User: What chemical problem does this site on a Dehalobacter histidine kinase pose for a 69-residue minibinder?

Target sequence: MSCVHDVVIYFEEGSKTQDYKALAVISSLKKIANIIEFYPKDIGSNDHSAEIIKEEGLRIRFSTECNLEKIRKFFFETISPKDFELGTSDH

Starting binder: MSRERRREIEVIIRMLRRLRRQIEEARRALARAKGGRSRRRRREELAELISIYEVLAIMLEEVKREAAQ

Structure prediction before any mutation:
Amino acid sequence: MSCVHDVVIYFEEGSKTQDYKALAVISSLKKIANIIEFYPKDIGSNDHSAEIIKEEGLRIRFSTECNLEKIRKFFFETISPKDFELGTSDH
Amino acid sequence: MSRERRREIEVIIRMLRRLRRQIEEARRALARAKGGRSRRRRREELAELISIYEVLAIMLEEVKREAAQ
């Protein structure tokens, strides 16, 4: 039974590393979830995506069978972002 | 191997090359740094970049392994 979630992830400063961290987050999340979409899409292809991530954070829409507690634990312990905002969409 | 997998691999490789250059710059900055606070800050910056490099290198190997299956 999969639920759809939306997350916004904010990374610590260090400005030149946002692209690297964002891609690492997406790769790690794929292990427990199906990525529906993420923004910005051109991560690592140009410097524009790094500025978007710095200003707006990394946005990911994903589905998973993991419960909310496991999802929060994943973000808190595995990724350890500066901050994140997690929402669940009703279906 | 799919076209999307190939693009993903190419992006990671490009990012690793860029990150390697940043690490070399950080190494040089550490070598030139004077004062204990400045050197400690440079060492911490270098350590963070190396840690990120290791994560991305592992990710690249995982993506390559999946593409080979």

Model: The binder must cover nonpolar surface while accommodating the charges around it. A target helix presents Tyr20, Leu23 and Ala24 among Asp19, Lys21, Ser27, Lys30 and Lys31, with Gly44 in a nearby loop. Two binder helices face this patch. All structures and binding effects here are computed, not measured.

User: Ile12, on the binder's first helix, only grazes target Leu23. What does Ile12Met do?

Model: Predicted binding is essentially unchanged, so the starting design remains the reference, the best design so far and the basis of the next step. Met12 finds no stable partner, and the salt bridge from binder Glu62 to target Lys31 drops out.

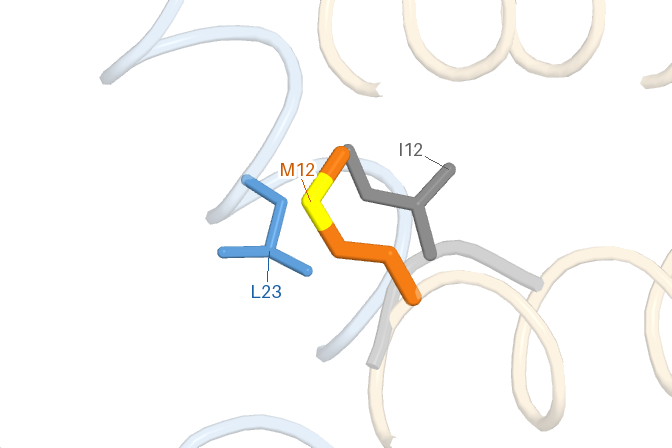
Ile12Met near target Leu23, with the old side chain gray, the new one orange and the target blue. Throughout, dashed lines are the polar contacts of just the one model drawn; the text goes by what most predictions agree on, which may be fewer bonds.

User: Glu62, on the second helix, pairs with target Lys31. What about Glu62Met?

Model: This mutation is predicted to weaken binding and is dropped. The binder's placement becomes uncertain. Losing the charge pair may contribute, although the previous step loses that bridge without evident cost.

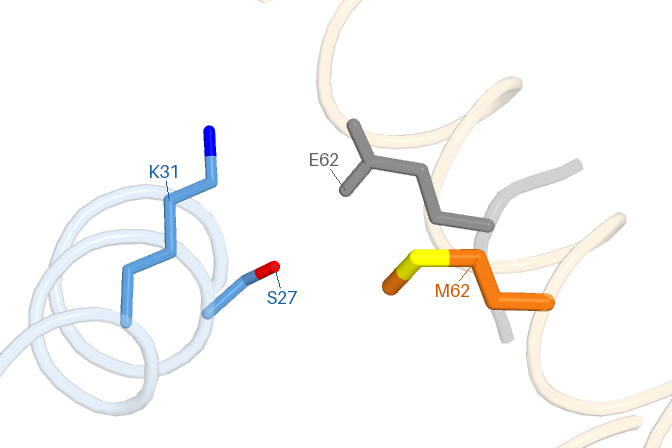
Glu62Met with target Ser27 and Lys31.

User: Gln22, on the first helix, lies against target Tyr20 and hydrogen-bonds to it. How does Gln22Gly fare?

Model: Weaker binding is predicted, and the reference stands. No reliable arrangement emerges. Glycine removes the side chain that meets the tyrosine and may also loosen the helix.

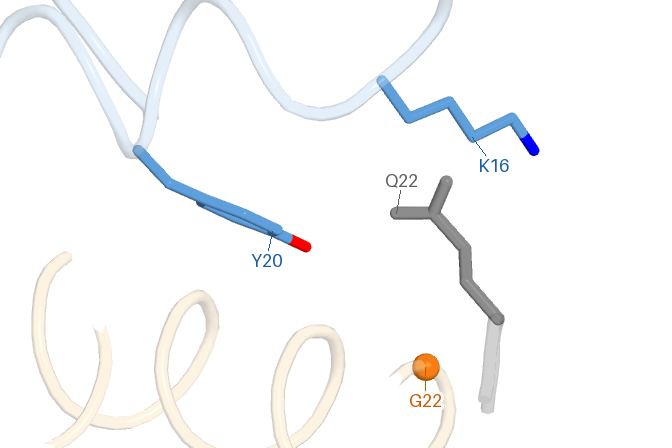
Gln22Gly with target Lys16 and Tyr20.

User: Met59, on the second helix, rests against target Leu23 and Ser27. And Met59Ile?

Model: It is predicted to strengthen binding and becomes the reference. Ile59 sits against target Ala24 and Ser27. A compact, less flexible hydrophobic side chain probably settles more readily against these small residues.

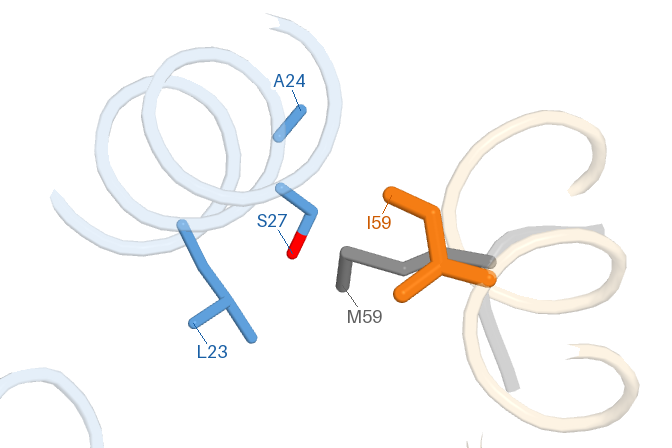
Met59Ile with target Leu23, Ala24 and Ser27.

User: On the same helix, Glu48 forms a salt bridge with target Lys21. What happens with Glu48Leu?

Model: Binding is predicted to weaken greatly, so Glu48 stays. Leucine still touches the lysine but cannot balance its charge, which suggests that the charge pairing is what matters here.

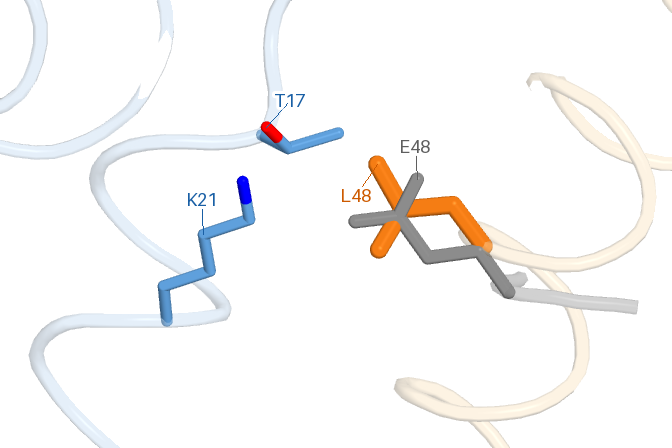
Glu48Leu with target Thr17 and Lys21.

User: Binder Ile12 brushes target Leu23, while binder Ile59 meets Ala24 and Ser27. What if Ile12Tyr and Ile59Gln come together?

Model: The pair is predicted to weaken binding sharply, and neither is kept. Tyr12 hydrogen-bonds to target Ser27. Gln59 touches that serine and hydrogen-bonds to target Ser28 and the Ala24 backbone. These bonds may not repay the cost of stripping water from polar groups, but the two mutations' effects cannot be separated.

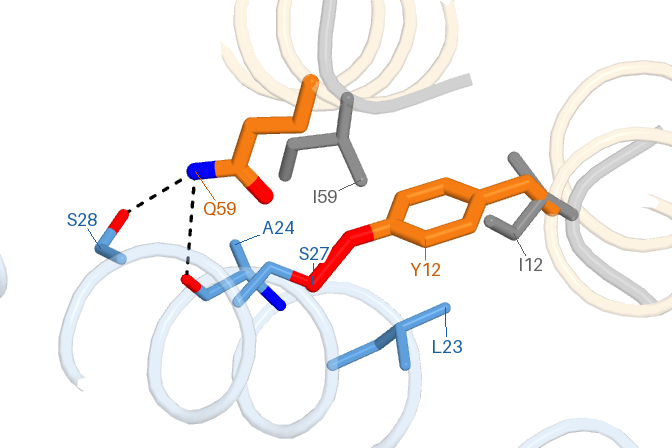
Ile59Gln and Ile12Tyr with target Leu23, Ala24, Ser27 and Ser28.

User: Arg18, on the first helix, forms a salt bridge with target Asp19, and both leans on and hydrogen-bonds to Tyr20. What does Arg18Tyr do?

Model: Much weaker binding is predicted, so the reference holds. The complex has no dependable geometry. Tyrosine lacks the positive charge that complements Asp19, a plausible cause.

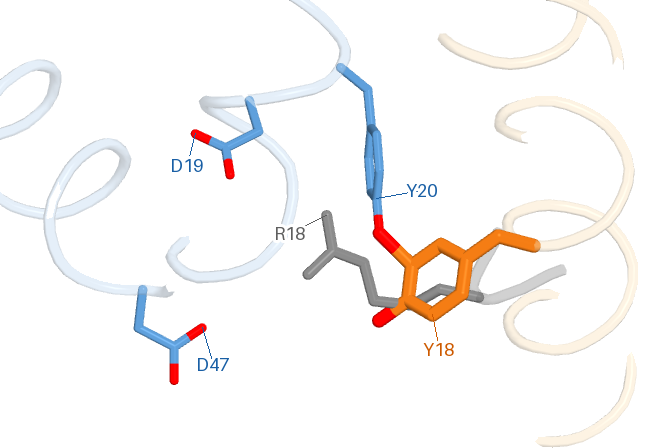
Arg18Tyr with target Asp19, Tyr20 and Asp47.

User: Its neighbor Leu19 also touches target Tyr20. How about Arg18Val with Leu19Ile?

Model: Together they are predicted to weaken binding greatly and are discarded. The binder again cannot be placed with confidence. Valine lacks arginine's reach and charge, though this step alone cannot apportion the loss.

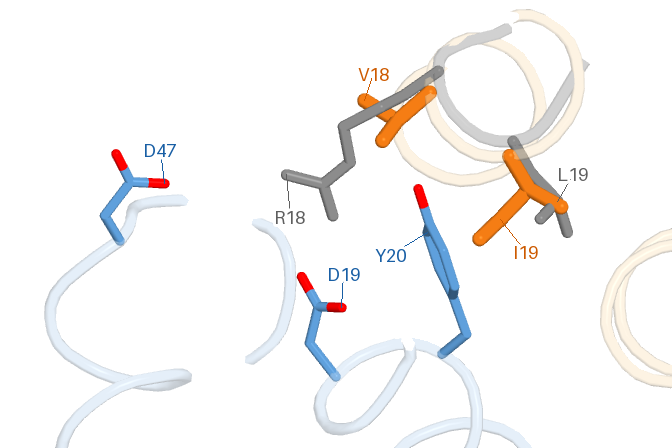
Arg18Val and Leu19Ile, overlaid on the reference pose, with target Asp19, Tyr20 and Asp47.

User: And Leu19Ile alone, changing just that contact with target Tyr20?

Model: It is predicted to weaken binding, so Leu19 stays. Isoleucine still touches the ring, and the contacts do not explain the loss. The double mutation's larger drop suggests that Arg18Val adds a cost of its own.

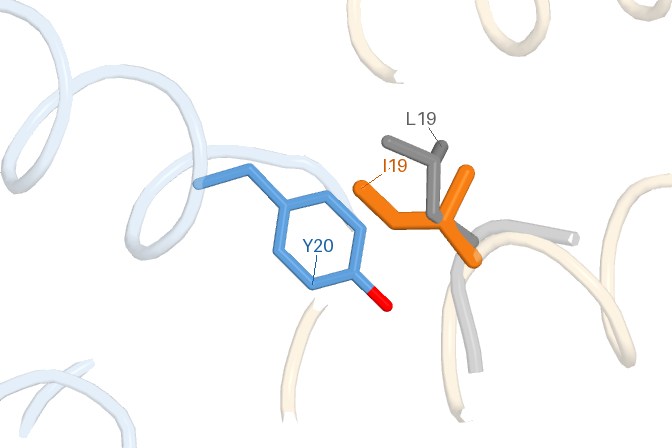
Leu19Ile with target Tyr20.

User: Binder Arg5, on the first helix, and Glu44, on the second, have no lasting target contacts. What comes of Arg5Ala with Glu44Asp?

Model: This step is predicted to strengthen binding, and both mutations enter the reference. Neither new residue engages the target, although binder Ile12 now rests against target Leu23. A subtle shift in seating is possible, but the cause is unclear, and neither mutation can take sole credit.

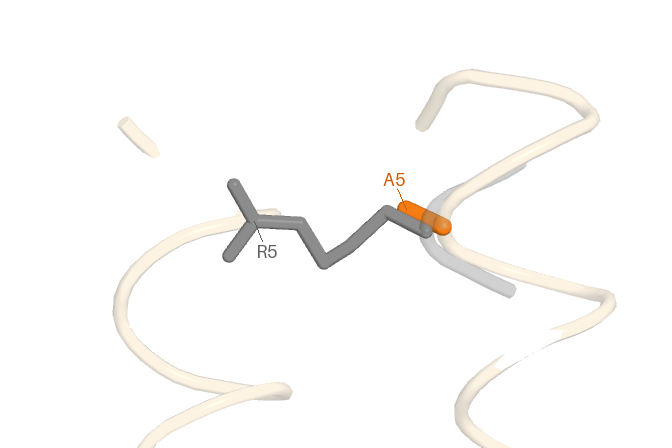
Arg5Ala, with no target residue near enough to show.

User: Ile52, on the second helix, contacts target Thr17, Tyr20 and Lys21. What about Ile52Leu?

Model: Stronger binding is predicted, and Leu52 is carried forward. It touches the same residues, so the contacts offer no clear explanation. Moving the branch away from the backbone may improve the fit or favor the helix.

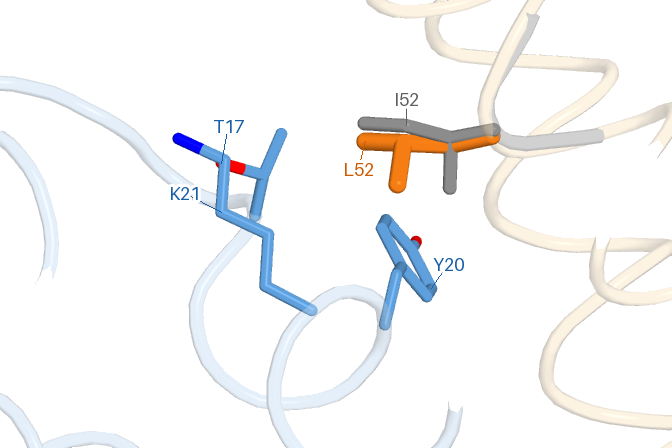
Ile52Leu with target Thr17, Tyr20 and Lys21.

User: Met15, on the first helix, nestles among target Asp19, Tyr20, Leu23 and Gly44. How does Met15Lys fare?

Model: It is predicted to weaken binding severely and is not kept. No trustworthy pose results. Despite the nearby aspartate, this position probably needs a nonpolar side chain, since burying a charge is costly.

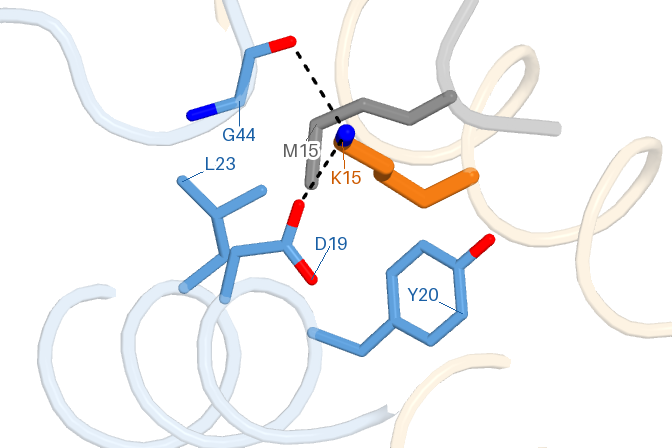
Met15Lys with target Asp19, Tyr20, Leu23 and Gly44.

User: Val55, on the second helix, just reaches target Ala24. What does Val55Thr change?

Model: Predicted binding stays about level, and the reference is unchanged. The similarly shaped threonine also skims Ala24. Hydrogen bonds appear from the binder's Leu19 backbone to target Tyr20 and from binder Gln22 to the target's Lys16 backbone, without evident benefit.

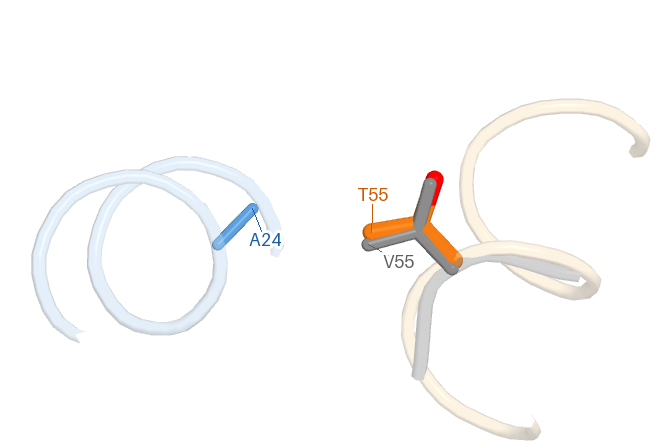
Val55Thr with target Ala24.

User: Glu45, on the same helix, has no consistent target partner. And Glu45Arg?

Model: No clear change in binding is predicted, so Glu45 stays. Arg45 hydrogen-bonds to the backbone of target Ser15, and binder Gln22 to that of Lys16. Such bonds to a loop may do little more than replace bonds to water.

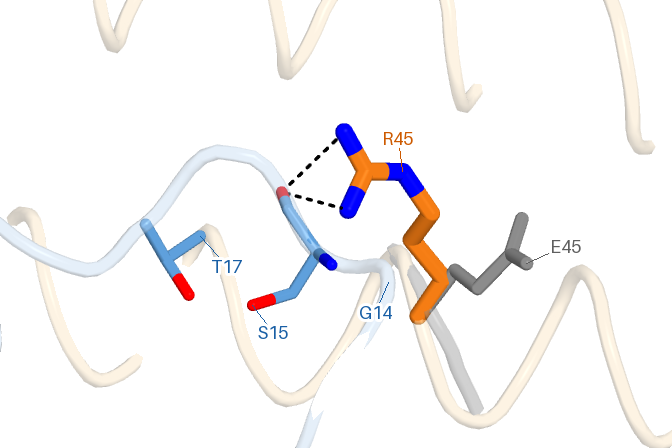
Glu45Arg with target Gly14, Ser15 and Thr17.

User: Arg37, also on the second helix, makes no sustained target contact. What follows from Arg37Gly?

Model: Binding is predicted to remain much the same, and the mutation is left out. Gly37 lies away from the target, which may explain the tolerance. The backbone hydrogen bond from binder Leu19 to target Tyr20 appears here too.

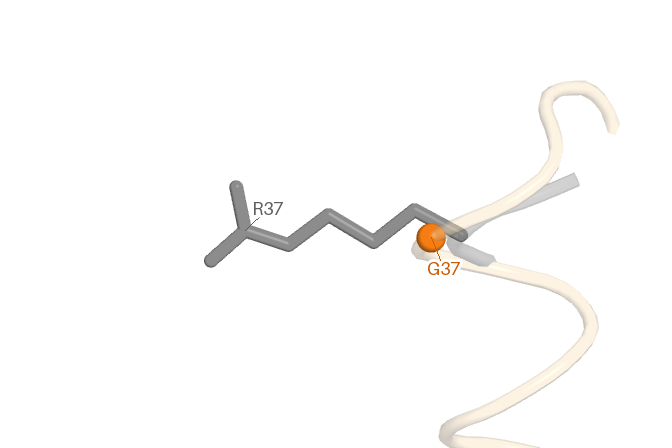
Arg37Gly, with no target residue close enough to draw.

User: Neither Ser2, in a binder loop, nor Glu10, on the first helix, holds a target contact. What about Ser2Thr with Glu10Ala?

Model: The pair is predicted to be roughly neutral for binding, leaving the reference as it is. Neither replacement engages the target, though the same Leu19 backbone bond forms.

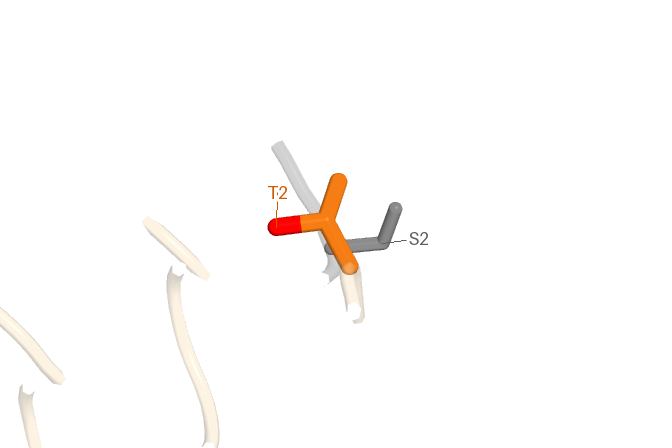
Ser2Thr, with no target residue within drawing range.

User: Val11, on the first helix, lies against target Gly44. What does Val11Thr do?

Model: It makes little difference to predicted binding, so Val11 stays. Threonine keeps the Gly44 contact, suggesting that shape matters more than polarity here.

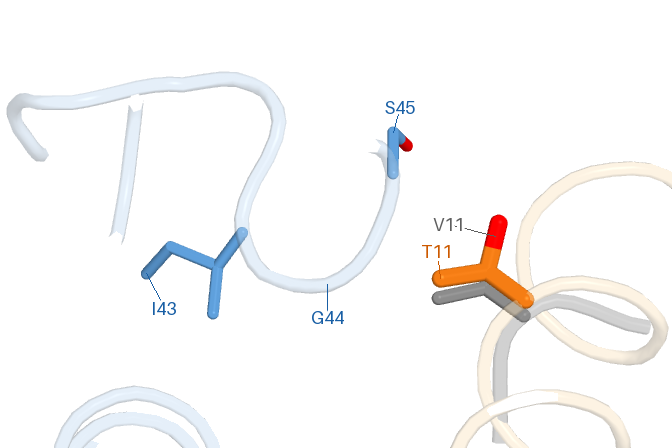
Val11Thr with target Ile43, Gly44 and Ser45.

User: Which design comes out best overall?

Model: The reference carrying Arg5Ala, Glu44Asp, Ile52Leu and Met59Ile. It is predicted to bind far more strongly than the starting design, and its interface is modelled with confidence.

Final binder: MSREARREIEVIIRMLRRLRRQIEEARRALARAKGGRSRRRRRDELAELISLYEVLAIILEEVKREAAQ

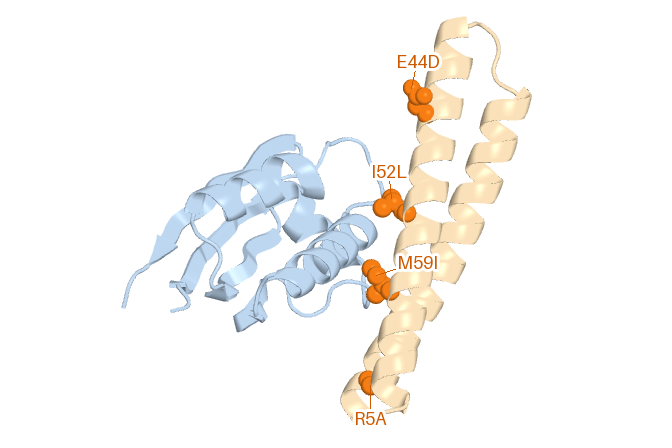
The final complex, with the target pale blue, the binder pale orange and the side chains that differ from the start as orange spheres.

User: What does this target want from a binder?

Model: The predictions favor surrounding target Tyr20 with binder Met15, Arg18, Leu19, Gln22, Leu52 and Leu56, although Leu56 is never varied. Binder Val11, Ile12 and Ile59 extend the nonpolar surface toward target Gly44, Leu23 and Ser27. Shape preferences are local: leucine is favored over isoleucine at binder positions 19 and 52, and isoleucine over methionine at 59.

Around that core, they favor complementary charges, with binder Arg18, Glu48 and Glu62 facing target Asp19, Lys21 and Lys31, respectively. They disfavor replacing those charges with uncharged side chains, putting lysine at position 15, cutting Gln22 back to glycine, or combining tyrosine at 12 with glutamine at 59. Added hydrogen bonds alone bring no predicted gain in these steps.